Tuning an antibody Fv against a helix-hairpin-helix protein

The starting design was an antibody Fv that sat with loops from both chains against its target, a helix-hairpin-helix domain-containing protein from Thermodesulfobacteriota. Every structure and outcome here came from computation, and none was checked by experiment. Residues are numbered sequentially along each chain, without an antibody numbering scheme.

The target: MPAAWAAQEAGTQQAATERLNLNTATVEQLMTLKGIGEVTARAIVDYREQNGPFRAVDDLLQVRGIGEKKLEALRPFVTVE

The starting design: VH: DVQLVESGGGLVQPGGSRKLSCSASGFISSFSILHWVRQAPEKGLEWVAYIRKISGNIYYADTVKGRFTISRDDPKNTLFLQMTSLRSEDTAMYYCVRQDLLYVSNLRFFWGQGTTLTVSS VL: DIVMTQATSSVPVTPGESVSISCRSSKSLLSSDGNNLLYWFLQRPGQSPQLLIYRASNRASGVPDRFSGSGSGTAFTLTISRLEAEDVGVYYCMQSFGSPKTFGAGTKLELK

Heavy-chain Phe31 lay on a largely hydrophobic patch of target loops, formed by Glu18, Arg19, Leu20, Leu33 and Phe77. Heavy-chain CDR-H3 met the target helix carrying Glu28, Gln29 and Thr32, and Glu28 took hydrogen bonds from heavy-chain Gln99 and light-chain Tyr39 and Ser96. Light-chain CDR-L1 rested against the target's Thr26, Val27 and Arg42. Each mutant was built on the best design so far, the parent, and compared with it.

The first mutant combined heavy-chain Tyr103→Asn/Val104→Ile with light-chain Leu30→Val. Tyr103 had grazed the target's Gln29, Val104 had brushed Thr24, Thr26 and Gln29, and Leu30 had no lasting contact. Computed binding was essentially unaltered, so the parent stayed. Ile104 packed on Thr26 and Gln29, but this added contact at the rim apparently counted for little.

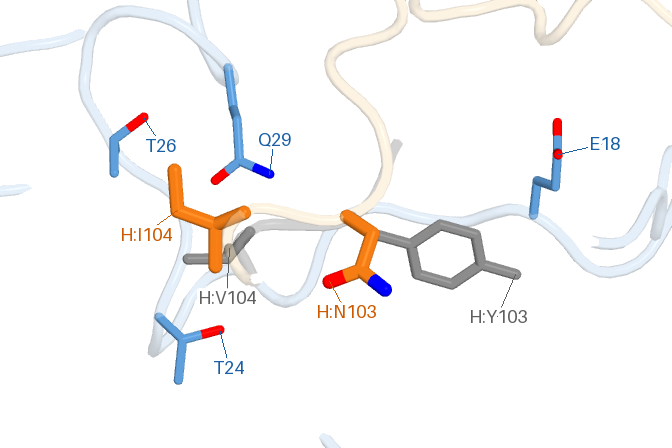
Heavy-chain Tyr103→Asn/Val104→Ile near target Glu18, Thr24, Thr26 and Gln29, with old side chains gray, new ones orange and target residues blue. Only one of the repeated predictions is pictured each time, with dashes for its possible hydrogen bonds; the description keeps to bonds found in a majority of the models.

Heavy-chain Arg108→Lys changed a residue that only skimmed the target's Glu9 and Thr12. In the prediction it seemed not to matter for binding, and it was set aside. The lysine hydrogen-bonded to the backbone of target Ala10, so one long cation probably served as well as another.

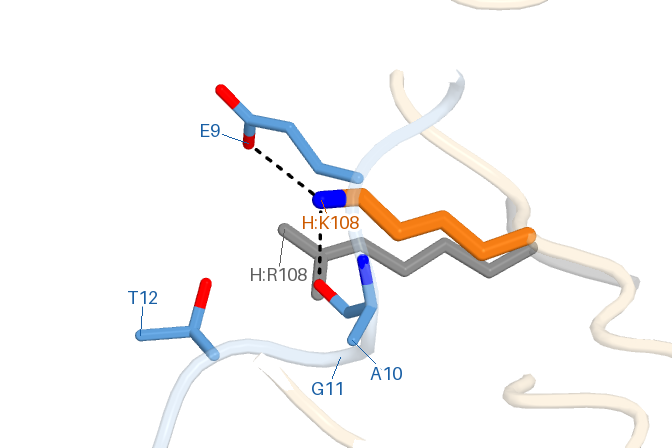
Heavy-chain Arg108→Lys beside target Glu9, Ala10, Gly11 and Thr12.

Heavy-chain Ser30→Leu enlarged a residue with no steady partner on the target. The modelled mutant performed like the parent and was not kept. The pose shifted, and the leucine packed on target Glu18 and Phe77 while its backbone hydrogen-bonded to Glu18. Why this brought no gain was unclear.

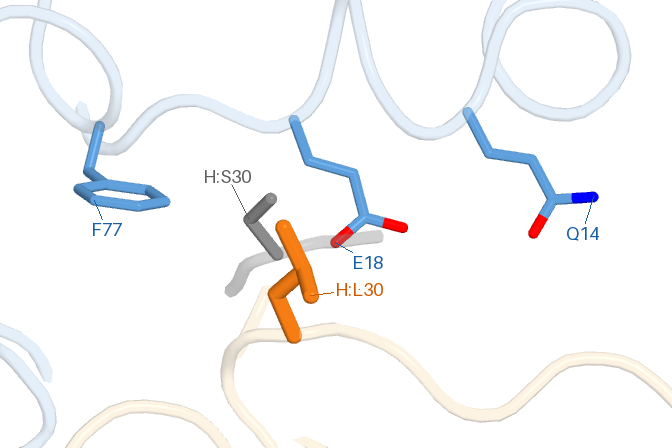
Heavy-chain Ser30→Leu with target Gln14, Glu18 and Phe77.

Heavy-chain Lys53→Arg altered a CDR-H2 residue that stood clear of the target. This mutant was predicted to bind about as strongly as the parent, which remained in place. The arginine found no partner either, as one might expect of a conservative swap outside the contact area.

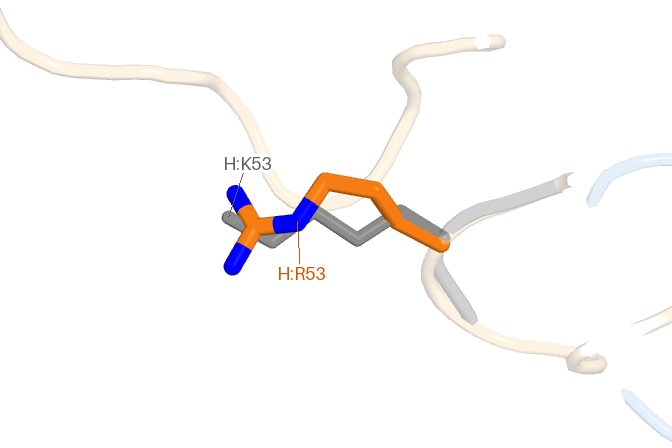
Heavy-chain Lys53→Arg, with the old binder laid onto the new pose and no target residue near enough to draw.

Next came heavy-chain Phe27→Met/Leu101→Arg/Arg108→Gln. Phe27 and Arg108 had lightly touched the target's N-terminal stretch, whereas Leu101 packed on Glu28 and Thr32 and made a backbone hydrogen bond to Gln29. According to the model, the mutations greatly decreased binding, and they were dropped. No reliable pose emerged. A long, charged arginine in the snug site of Leu101 was a plausible cause, though none of the three was tested alone.

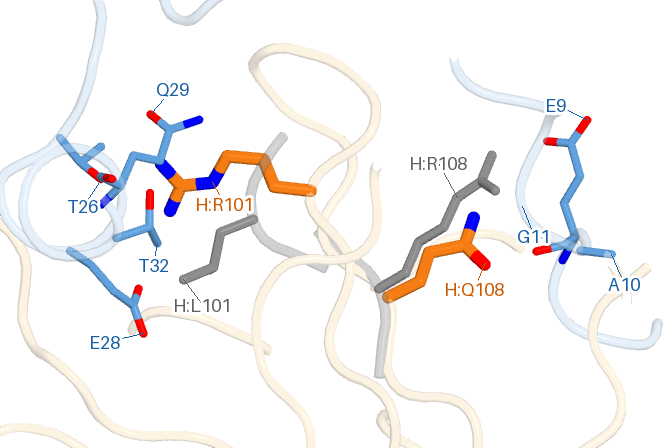
Heavy-chain Leu101→Arg/Arg108→Gln laid onto the parent's pose, with target Glu9, Ala10, Gly11, Thr26, Glu28, Gln29 and Thr32.

Heavy-chain Leu101→Ile revisited that site on target Glu28, Gln29 and Thr32. The calculation gave about the same binding, and leucine stayed. Isoleucine preserved the backbone hydrogen bond and packed on all those residues, suggesting that either aliphatic shape fitted.

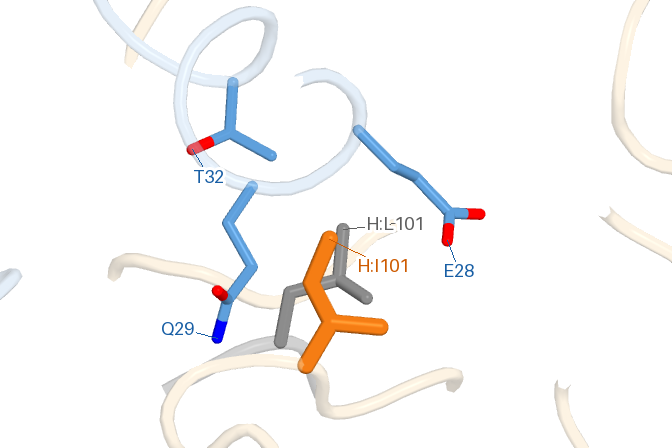
Heavy-chain Leu101→Ile against target Glu28, Gln29 and Thr32.

Heavy-chain Arg52→Asn was then paired with light-chain Ser31→Glu/Leu37→Val. Arg52 had packed on target Met31 and hydrogen-bonded to its backbone, Ser31 had grazed Val27, and Leu37 had packed on Glu28. The set appeared to help predicted binding greatly, and this mutant became the parent. Asn52 kept the hydrogen bond and Val37 the packing, while Glu31 lay on target Val27 and Arg42 and formed a salt bridge with the arginine. As the pose shifted, light-chain Ser32 hydrogen-bonded to target Asp46, and light-chain Asp33 left Thr26 and Val27 for a salt bridge with Arg48. Better charge pairing probably contributed, but the credit belonged to the set.

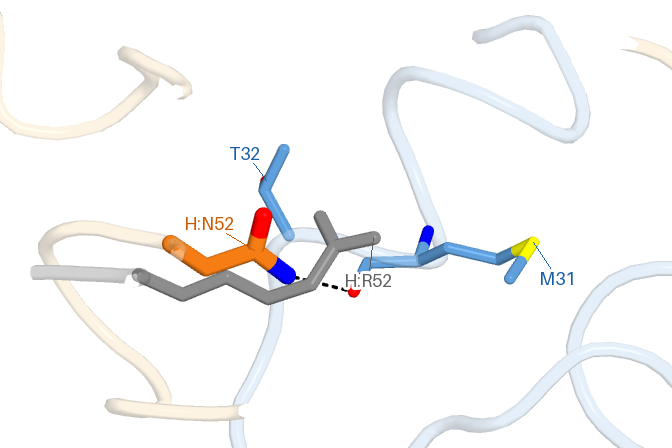
Heavy-chain Arg52→Asn beside target Met31 and Thr32.

Light-chain Glu31→Asp shortened the acid that lay on target Val27 and Arg42. In the model it fell far short of the parent and was discarded. The salt bridge survived, but packing on Arg42 did not. The pose moved, breaking the hydrogen bonds from heavy-chain Asn52 to target Met31 and from light-chain Ser32 to Asp46. Charge alone seemed insufficient: the shorter side chain may have pulled the Fv out of position to reach its partner.

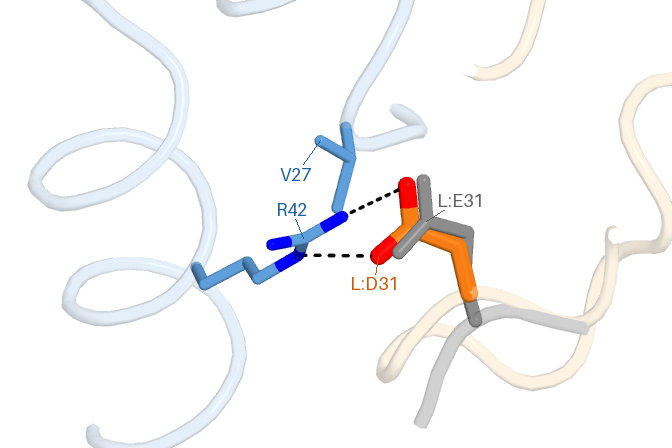
Light-chain Glu31→Asp with target Val27 and Arg42, the old binder laid onto the new pose.

Another mutant joined heavy-chain Ile54→Leu/Val104→Pro to light-chain Glu31→Asn. Ile54 had packed on target Phe77, Val104 had brushed Thr24 and Gln29, and Glu31 had paired with Arg42. It was expected to bind less strongly than the parent and was not retained. Leu54 added contact with target Leu33 and Pro104 packed on Gln29, but Asn31 offered Arg42 only a hydrogen bond. The pose shifted, and light-chain Asp33 lost its salt bridge to Arg48. The missing charge pairs may have outweighed the new packing.

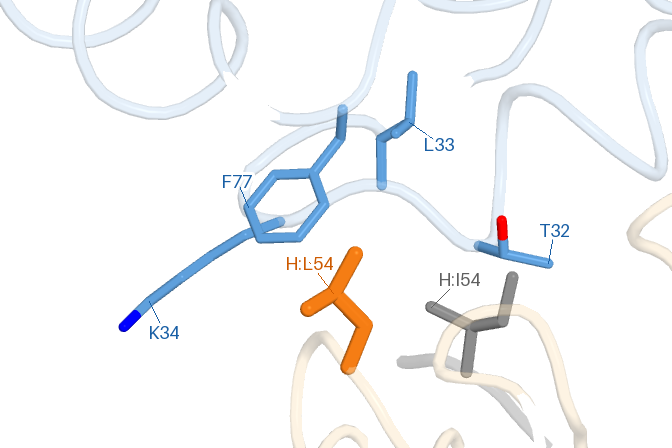
Heavy-chain Ile54→Leu among target Thr32, Leu33, Lys34 and Phe77.

Light-chain Asp33→Thr replaced the residue that packed on target Val45 and Glu49 and paired with Arg48. The model showed a large decrease in binding, so aspartate stayed. Threonine held only Val45, and in the shifted pose light-chain Glu31 lost Arg42 as well. The two acids appeared to anchor this loop together.

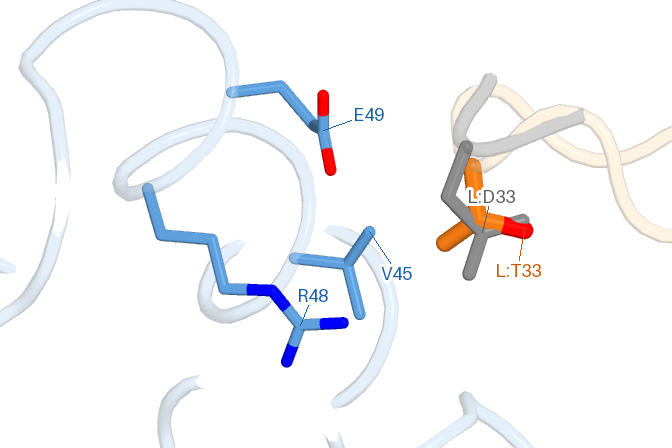
Light-chain Asp33→Thr with target Val45, Arg48 and Glu49, the old binder laid onto the new pose.

Heavy-chain Ile54→Leu was also tried alone, at the position touching target Phe77. Computed binding was tighter, and this became the parent. Leucine packed on the target's Leu33 and Lys34 as well as Phe77, and heavy-chain Ser55 regained contact with Lys34. Branching farther from the backbone probably let it cover more of the patch. It was therefore an unlikely cause of the earlier triple mutant's decline.

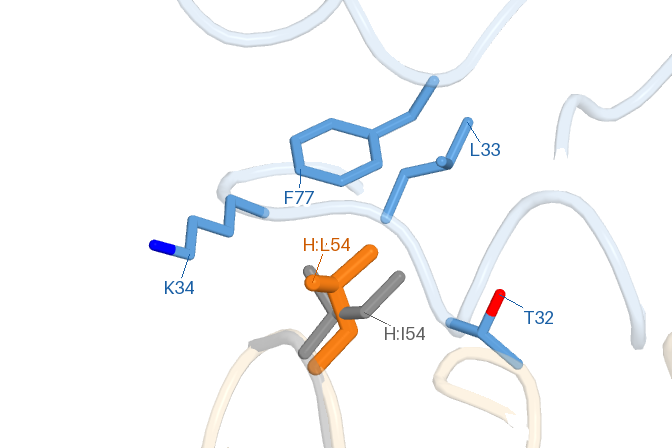
Heavy-chain Ile54→Leu with target Thr32, Leu33, Lys34 and Phe77, the old binder laid onto the new pose.

Heavy-chain Ser30→Leu/Ile33→Leu/Leu34→Ser reworked CDR-H1. In this parent Ser30 hydrogen-bonded to target Glu18, Ile33 grazed Thr32, and Leu34 made no stable contact. The prediction was that the set helped binding, and it was carried forward. Leu30 packed on Glu18 and Phe77, with a backbone hydrogen bond to Glu18. The other two new residues stayed off the target, yet heavy-chain Phe31 and Asn52 closed onto Thr32. Since Ser30→Leu had been neutral earlier, the gain may have depended on its companions reshaping the loop, or on the changed parent.

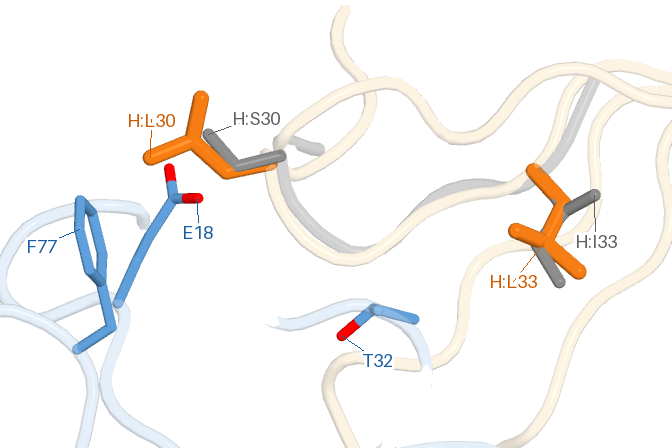
Heavy-chain Ser30→Leu/Ile33→Leu near target Glu18, Thr32 and Phe77.

Heavy-chain Phe31→Ser came with light-chain Arg55→Asp/Phe97→Tyr. Phe31 had covered the patch around target Leu20, Leu33 and Phe77, Arg55 had packed on Thr26, and Phe97 had held Arg42 through packing and a backbone hydrogen bond. The modelled mutant badly underperformed the parent and was dropped. Tyr97 preserved its contacts, but Ser31 reached only Thr32, Asp55 put a negative charge near target Glu28, and the pose shifted. Lost hydrophobic burial and charge repulsion could both have contributed.

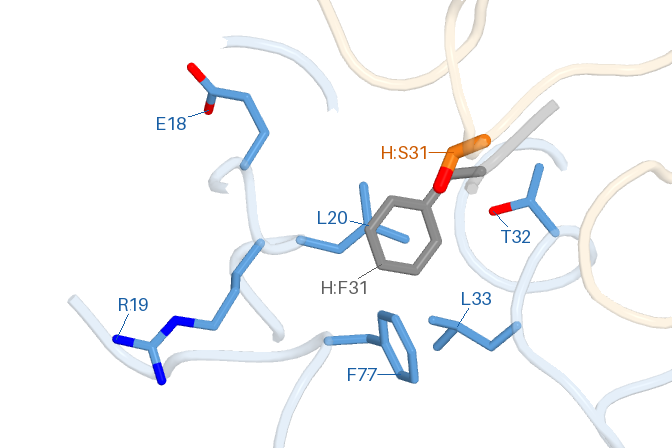
Heavy-chain Phe31→Ser with target Glu18, Arg19, Leu20, Thr32, Leu33 and Phe77.

Light-chain Glu31→Leu put a hydrophobic side chain where the acid met target Val27 and Arg42. This mutant was predicted to bind less strongly, and glutamate stayed. Leucine packed on both residues but could form no salt bridge. Taken with the aspartate and asparagine mutants, this suggested that the position needed both reach and negative charge.

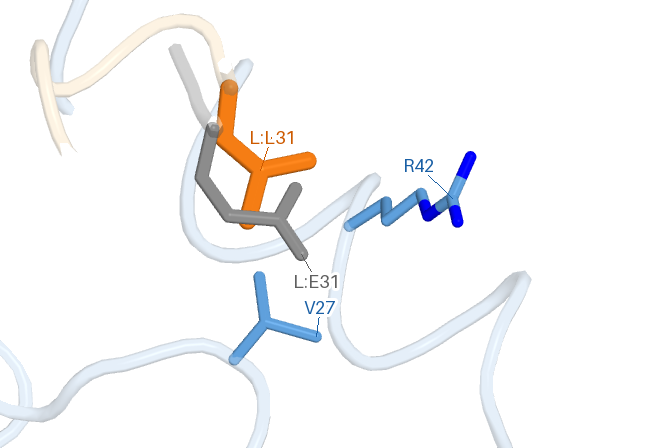
Light-chain Glu31→Leu against target Val27 and Arg42.

Heavy-chain Ser105→Asp placed a charge on a CDR-H3 residue with no persistent target contact. According to the model it left binding about the same, and it was not adopted. The aspartate also stayed clear of the target, which probably explained the indifference.

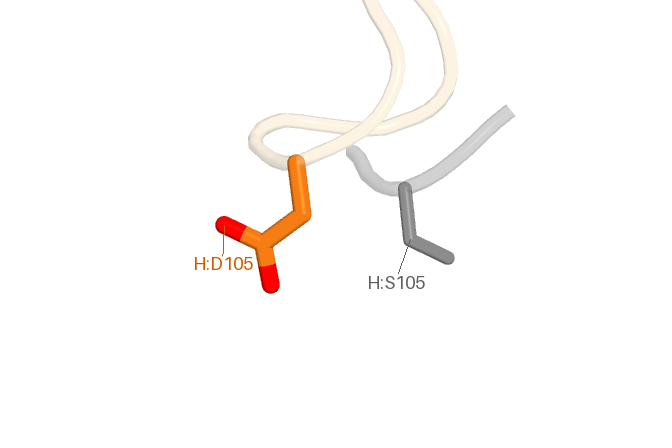
Heavy-chain Ser105→Asp, with no target residue close enough to show.

The best design overall thus carried heavy-chain Ser30→Leu/Ile33→Leu/Leu34→Ser/Arg52→Asn/Ile54→Leu and light-chain Ser31→Glu/Leu37→Val. Its interface was modelled with confidence, and its predicted binding was far better than the starting design's.

The final design: VH: DVQLVESGGGLVQPGGSRKLSCSASGFISLFSLSHWVRQAPEKGLEWVAYINKLSGNIYYADTVKGRFTISRDDPKNTLFLQMTSLRSEDTAMYYCVRQDLLYVSNLRFFWGQGTTLTVSS VL: DIVMTQATSSVPVTPGESVSISCRSSKSLLESDGNNVLYWFLQRPGQSPQLLIYRASNRASGVPDRFSGSGSGTAFTLTISRLEAEDVGVYYCMQSFGSPKTFGAGTKLELK

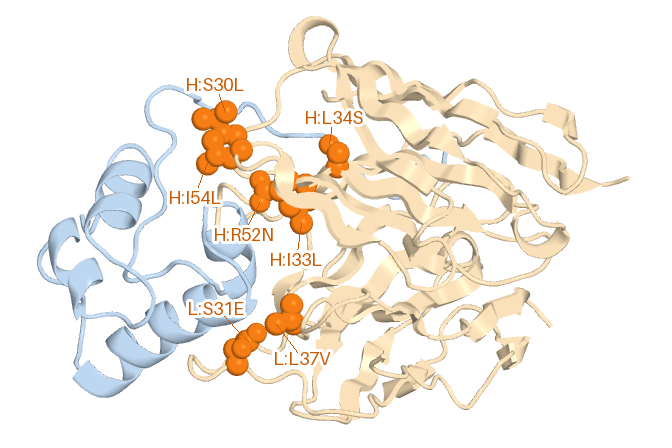
The whole final complex, with the target pale blue, the binder pale orange and side chains that differ from the start as orange spheres.

So what did this target want? The predictions favored hydrophobic cover for its loop patch around Leu33 and Phe77, supplied by heavy-chain Phe31 and Leu54, with Leu30 alongside. In the middle, the favored designs kept an aliphatic residue at heavy-chain 101, asparagine at heavy-chain 52 bonding to the target backbone, and hydrogen bonds to target Glu28 from heavy-chain Gln99 and light-chain Tyr39 and Ser96. For the target's Arg42 and Arg48, the predictions favored two light-chain acids, a full-length glutamate at 31 and an aspartate at 33.

They disfavored shortening that glutamate or neutralizing either acid. On the weaker evidence of combined mutants, they also argued against shrinking heavy-chain Phe31, putting arginine at heavy-chain 101, or bringing an acid near target Glu28. Modest changes at the fringe, such as heavy-chain 53, 105 and 108, offered no predicted gain.